Side-chain choices in a minibinder for a Mesorhizobium HEPN protein

The surface this binder covers, on a HEPN domain-containing protein from Mesorhizobium, is mostly helical, with loops contributing the rest. It mixes leucines and tyrosine with charged and polar side chains. The 64-residue binder lays its second and third helices across it.

Target sequence: MDENKTEKKSKVVYGVGVTPYGMYLMAQNCRAAADALENILVRPRTSNHPRRFLYYQATEHFLRTFLRLNSQELEKIQGFGHRWGDMLDCCNSYGLVIPANVEKYIRLCALNNALVGIRYEYELDLDPGTGKKATRSTLPLEKTIYALELAVGEAIEQTGREVFKRPDPPWLDQPRSKADRTSDNHL

Starting binder: SKKAEEAKEEFERQFDEQGFDANDDGDTLRFLDFLDDLLEKLDSDDDALEFLDFAESMVRKLKR

A model of the two together, with the target as the first chain:
């Protein structure tokens, strides 16, 4: 008997048994964790990079979820690395629909290496006497995640599986009185 | 729109004043920080897209 059995090396594929729904839940968990960090700062005037990192991570997880839903092999999905533009090109070929400004924002974040860079940016100097940097807005990321979560969630539901509905973000309805607000008046 | 033009002008002013190097990873993150702060001020998706197209053109021009 040849030693071909010993030469067969199964690839280590992280997430063996992870379904597209499982990836979606991971994206939702990253988003929810980032939401929970809104008011948690070690000091005033420090960067909110940990919160932004979790939103960036959720962005990537949502993109990978959509690729997985469309029968992309896990190895190919992993092969994209953090190249969100290439992921989006592939997602678009499978019919992902998100607003054009959201797509441009994701591509611009990727062009500036946002996910990798955010892990290594160190902000130490909090000199209050010099040019001030306010806590940076997370609103564009929050809107991007909202659009992705809804679009990818709809794709999951089209396979016959229900998704956990996220709570409405606080910026969505202030100050609105629209037909959709009537669902809050079910009682 | 006028809001999008104001955002472009403020973005250019901050960029010139701060002296960002588009080839430095730390500066590109600060670039995104300014981008996000200005995007928050824009009320419509069309204004946001107009501003984002402008910001992309700036980054590509500087990255060689």
């Amino acid at each position: 008997m040849d030693e071909n059995k010993t030469e067969k090396k199964s690839k280590v594929v992280y997430g063996v048994g992870v379904t597209p729904y499982g990836m979606y839940l991971m994206a939702q968990n990253c988003r929810a964790a980032a939401d929970a960090l809104e008011n948690i700062l070690v000091r005033p005037r420090t960067s909110n990079h940990p919160r932004r990192f979790l939103y960036y991570q959720a962005t990537e997880h949502f993109l990978r979820t959509f690729l997985r839903l469309n029968s992309q092999e896990l190895e190919k999905i992993q092969g994209f690395g953090h190249r969100w533009g290439d992921m989006l090109d592939c997602c678009n070929s499978y019919g992902l629909v998100i607003p054009a400004n959201v797509e441009k924002y994701i591509r611009l974040c990727a062009l500036n290496n946002a996910l990798v860079g955010i892990r290594y940016e160190y902000e130490l100097d909090l000199d209050p006497g010099t040019g001030k940097k306010a806590t940076r807005s997370t609103l564009p990321l929050e809107k991007t995640i909202y659009a992705l979560e809804l679009a990818v969630g709809e794709a999951i539901e089209q396979t016959g599986r229900e998704v956990f509905k996220r709570p409405d973000p606080p910026w969505l309805d202030q100050p609105r009185s629209k037909a959709d607000r009537t669902s809050d008046n079910h009682l | 729109s006028k809001k999008a033009e104001e955002a472009k002008e403020e973005f250019e002013r901050q960029f010139d004043e701060q002296g960002f190097d588009a080839n430095d990873d730390g500066d590109t993150l600060r670039f995104l920080d300014f981008l996000d702060d200005l995007l928050e001020k824009l009320d419509s998706d069309d204004d946001a897209l107009e501003f984002l197209d402008f910001a992309e053109s700036m980054v590509r021009k500087l990255k060689r």

All structures and binding outcomes here come from computation, and none from an experiment. Each mutant carries replacements in the binder and is compared with the parent, the best design so far.

1. Problem: What does D to L at position 36, in helix 2, do? Solution: The modelled interface deteriorates sharply, and the parent stays. D36 forms a salt bridge with target R52 and a hydrogen bond with target Y105. Leucine can make neither, which may be why the mutant has no reliable placement.

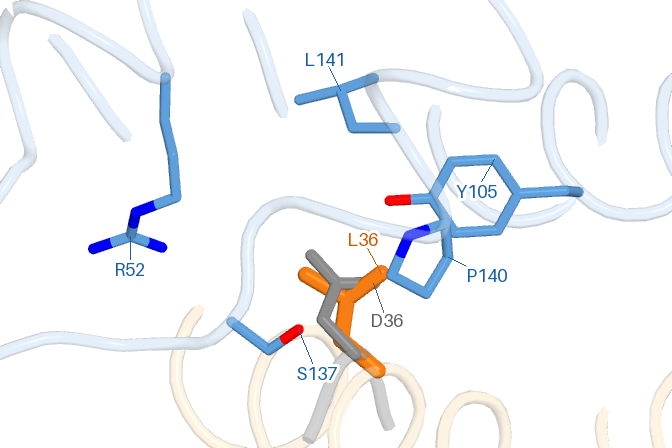
D to L at position 36, with the old side chain gray, the new one orange and target residues including R52 and Y105 blue. These views use one predicted model apiece and draw its polar contacts as dashes; the text follows the consensus of the predictions, so the two can differ.

2. Problem: How does D to P at position 25, in helix 2, fare? Solution: It ranks better and becomes the parent. D25 has no lasting contact, and P25 only grazes target E121, so contacts explain little. Proline may steady the beginning of the helix or remove charge repulsion.

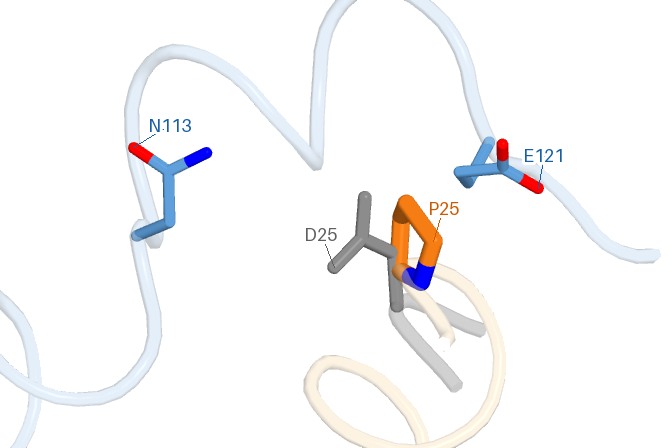
D to P at position 25, with target N113 and E121.

3. Problem: What follows from L to P at position 49 with R to H at position 60, both in helix 3? Solution: The pair is far inferior by the score and is dropped. L49 rests against target A100, N101 and K104, while proline keeps only N101. H60 retains little of the arginine's contact with target L111. Proline probably disturbs this helix, though neither replacement is tested alone.

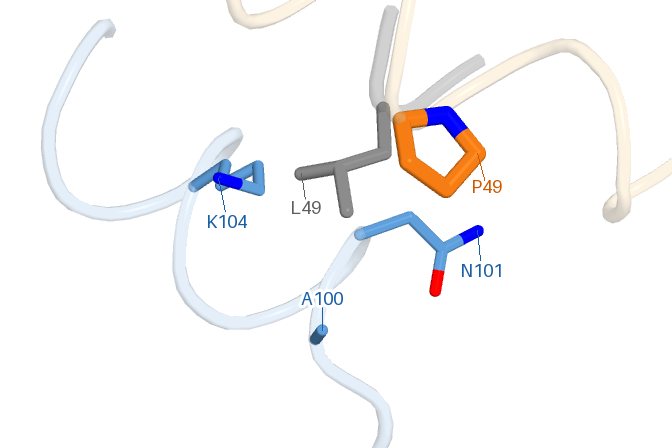
L to P at position 49, with target A100, N101 and K104.

4. Problem: What about F to L at loop position 20 with L to R at position 39, in helix 2? Solution: This mutant ranks far worse and is set aside. Neither residue at position 20 holds a target contact. L39 lies against target Y105 and P140, whereas arginine loses Y105 and brings its positive charge near target K143. Repulsion is plausible, but the loop replacement may contribute.

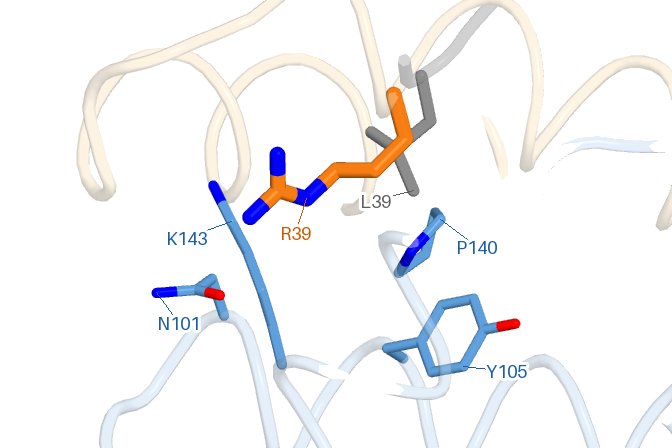
L to R at position 39, with target Y105, P140 and K143.

5. Problem: Does D to S at position 33, in helix 2, matter? Solution: The ranking is essentially unchanged, so the parent stays. Serine still touches target R136 but gives up the salt bridge, which binder D37 now makes. That exchange, plus relief from the like charge of target E123, may balance the loss.

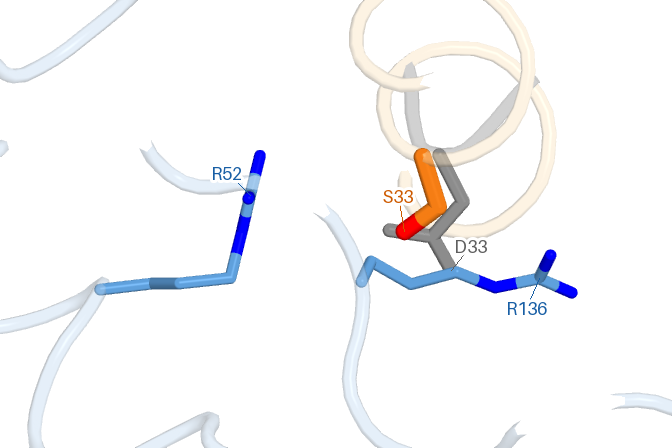
D to S at position 33, with target R52 and R136.

6. Problem: How do L to K at position 29 and D to M at position 45 fare together? Solution: The modelled interface deteriorates greatly, and neither is kept. In the parent, L29 in helix 2 meets target G117, I118 and E121, and D45 in helix 3 meets target N101. The mutant cannot be placed with confidence. Burying a lysine could be costly, but the two effects are not separated.

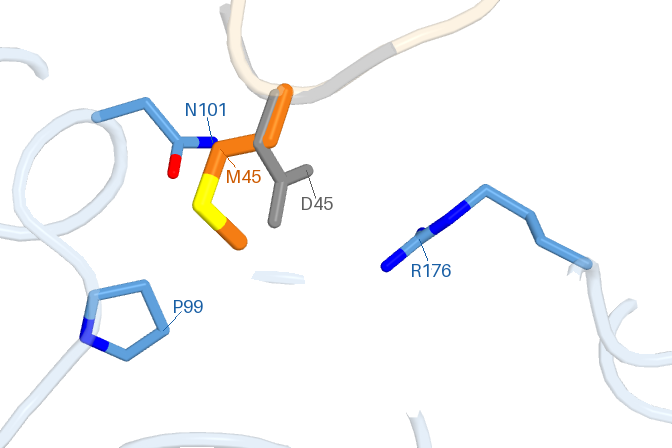
D to M at position 45, overlaid on the parent's pose, with target P99, N101 and R176.

7. Problem: What does D to E at position 36 do? Solution: It ranks far worse, and aspartate stays. Glutamate preserves the bonds to target R52 and Y105, yet binder L32, L35 and D37 lose contacts with target C109, L108 and S137, respectively. Helix 3 gains some contact with target L108. The extra methylene seemingly nudges helix 2 out of its fit.

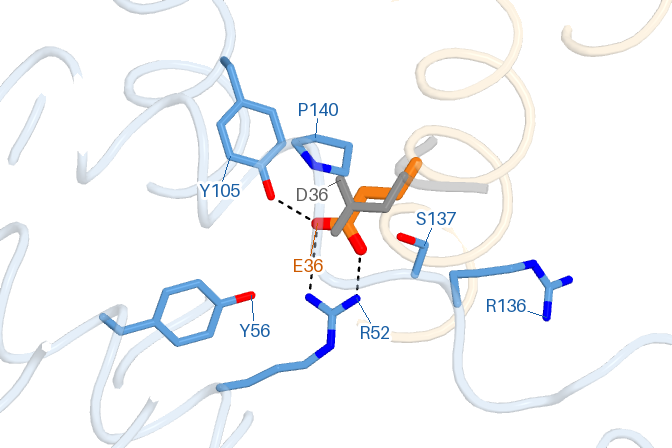
D to E at position 36, with target R52, Y105 and S137.

8. Problem: How does F to K at loop position 20 compare? Solution: It is inferior by the score and is dropped. Neither side chain engages the target steadily, so contacts offer no explanation. Phenylalanine may support the binder's own fold.

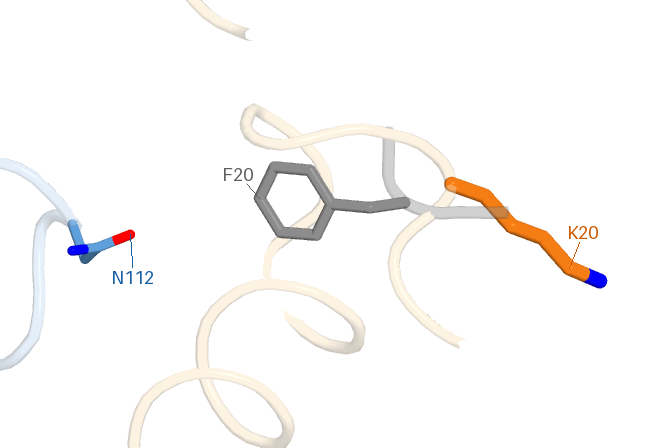
F to K at position 20, with target N112.

9. Problem: What comes of E to N at position 56, in helix 3? Solution: The mutant ranks far worse, leaving the parent in place. E56 forms a salt bridge with target K104, which the shorter, neutral asparagine cannot reproduce. No dependable pose emerges, suggesting that this charge pair helps anchor the helix.

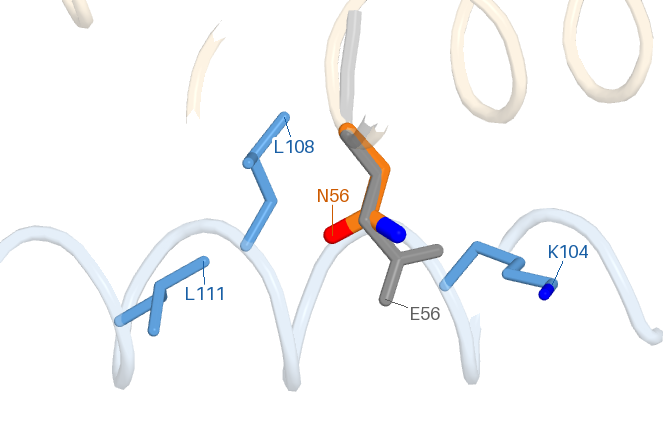
E to N at position 56, with target K104, L108 and L111.

10. Problem: What about L to F at position 52, in helix 3? Solution: The modelled interface deteriorates severely, so leucine stays. L52 nestles among target N101, K104 and Y105, while the mutant's placement is uncertain. A rigid aromatic ring is probably too bulky here.

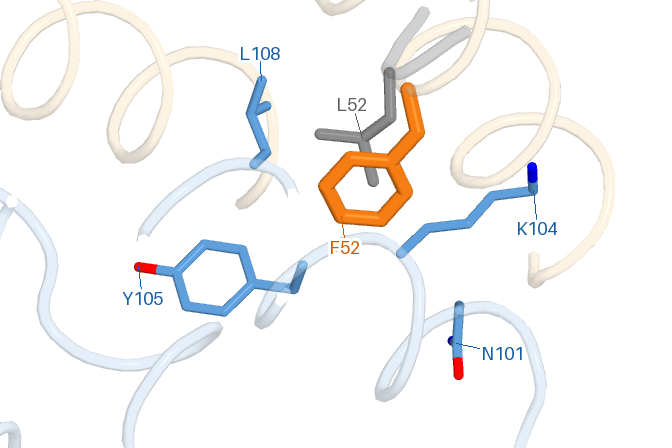
L to F at position 52, with target N101, K104 and Y105.

11. Problem: What happens with L to V at position 32 and L to W at position 52? Solution: Far inferior by the score, the pair is discarded. L32, in helix 2, contacts target C109, N112 and A114 in the parent, and the mutant has no trustworthy pose. Valine may reach too little and tryptophan may crowd its site, but their shares are unknown.

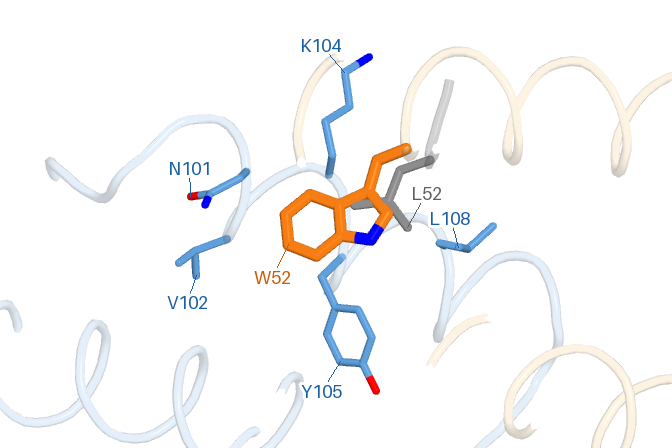
L to W at position 52, with target N101, K104 and Y105.

12. Problem: How do D to E at position 45 and L to Y at position 52 fare? Solution: They rank far worse and are not carried forward. The binder adopts a different pose: position 45 moves from target N101 to Y56, Y105, N112 and their neighbours, and Y52 lands on target L139 and P140. This fits an aromatic ring being unwelcome in the leucine's site, although both replacements could contribute.

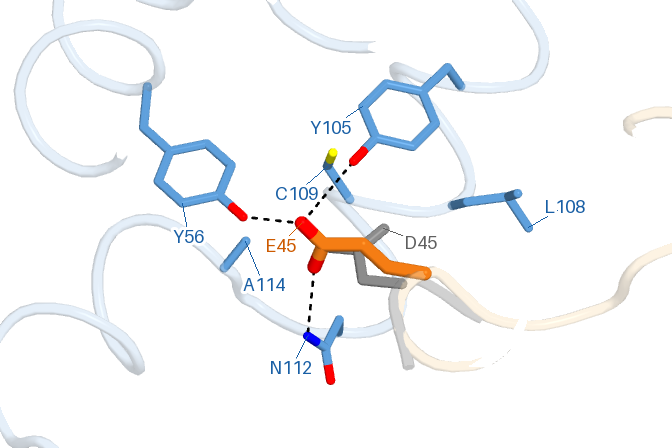
D to E at position 45, with the parent overlaid on the new pose, beside target Y56, Y105 and N112.

13. Problem: What does T to M at position 28, in helix 2, do? Solution: The modelled interface improves greatly, making this the parent. Threonine only brushes target N112, whereas M28 lies against it and adds a hydrogen bond through its own backbone. The longer side chain may seat the helix more snugly. Meanwhile, the salt bridge to target R136 passes from binder D33 to D37, and binder L32 loses target A114.

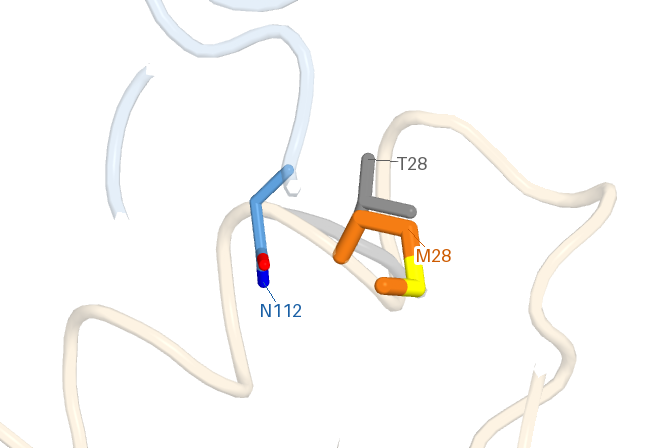
T to M at position 28, with target N112.

14. Problem: What follows from D to M at position 33 with F to I at position 34, both in helix 2? Solution: The mutant is superior by the score, and both replacements are kept. M33 trades a salt bridge with target R52 for broad contact with target H49, R52, E121, E123 and R136. I34 largely withdraws from target R136, and binder L32 picks up target L108 and A114. A flexible, neutral methionine may suit this patch of mixed charges, but its effect is not isolated.

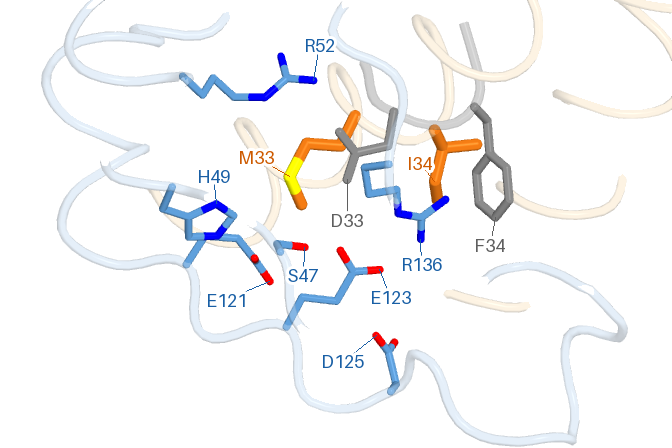
D to M at position 33 and F to I at position 34, with target H49, R52, E121, E123 and R136.

15. Problem: How does D to E at position 45 fare alone? Solution: It ranks about level with the parent, which stays. Both acids touch target N101, though binder V59 loses target N112. This tolerance suggests that tyrosine was the main trouble in mutant 12, albeit in an earlier parent.

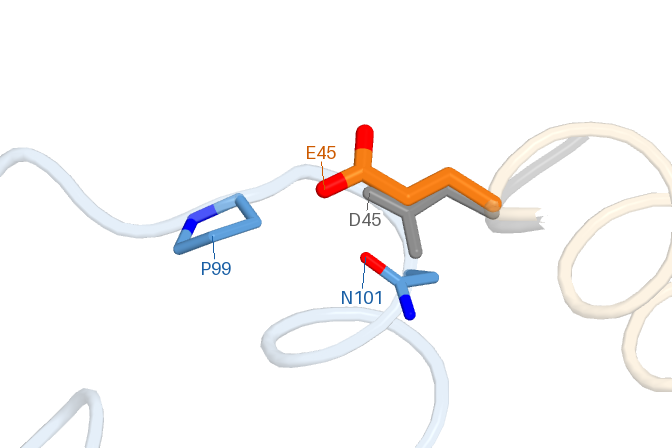
D to E at position 45, with target P99 and N101.

The best design overall is mutant 14, which carries P25, M28, M33 and I34. It ranks far better than the start, and its interface is predicted with confidence.

Final binder: SKKAEEAKEEFERQFDEQGFDANDPGDMLRFLMILDDLLEKLDSDDDALEFLDFAESMVRKLKR

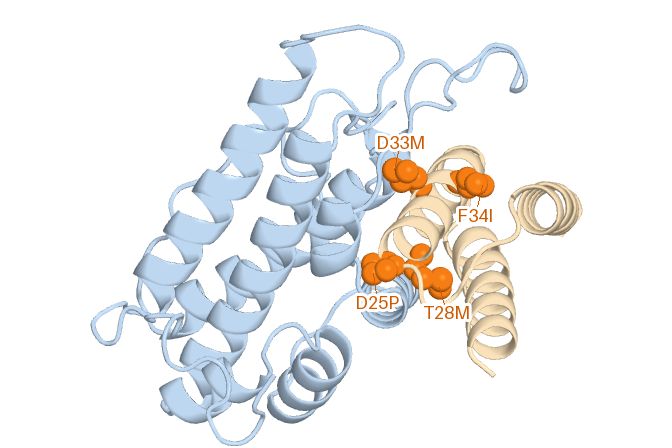
The final complex, with the target pale blue, the binder pale orange and side chains that differ from the start as orange spheres.

In binder helix 2, the predictions favor aspartate at position 36, facing target R52 and Y105, where even glutamate is a poor substitute. Nonpolar side chains surround it: M28 on target N112, leucines at 29, 32, 35 and 39, and M33, tested only alongside I34. Binder D37 and E40 engage the target loop at R136 and S137, and proline is preferred over aspartate at binder position 25.

In helix 3, they favor leucine at 52 against target N101, K104 and Y105, and glutamate at 56 paired with target K104. Binder position 45 accepts either acid. They argue against aromatic rings at 52, asparagine at 56 and lysine at 20. Proline at 49 and positive charges at 29 or 39 also look best avoided, though that evidence comes only from paired replacements.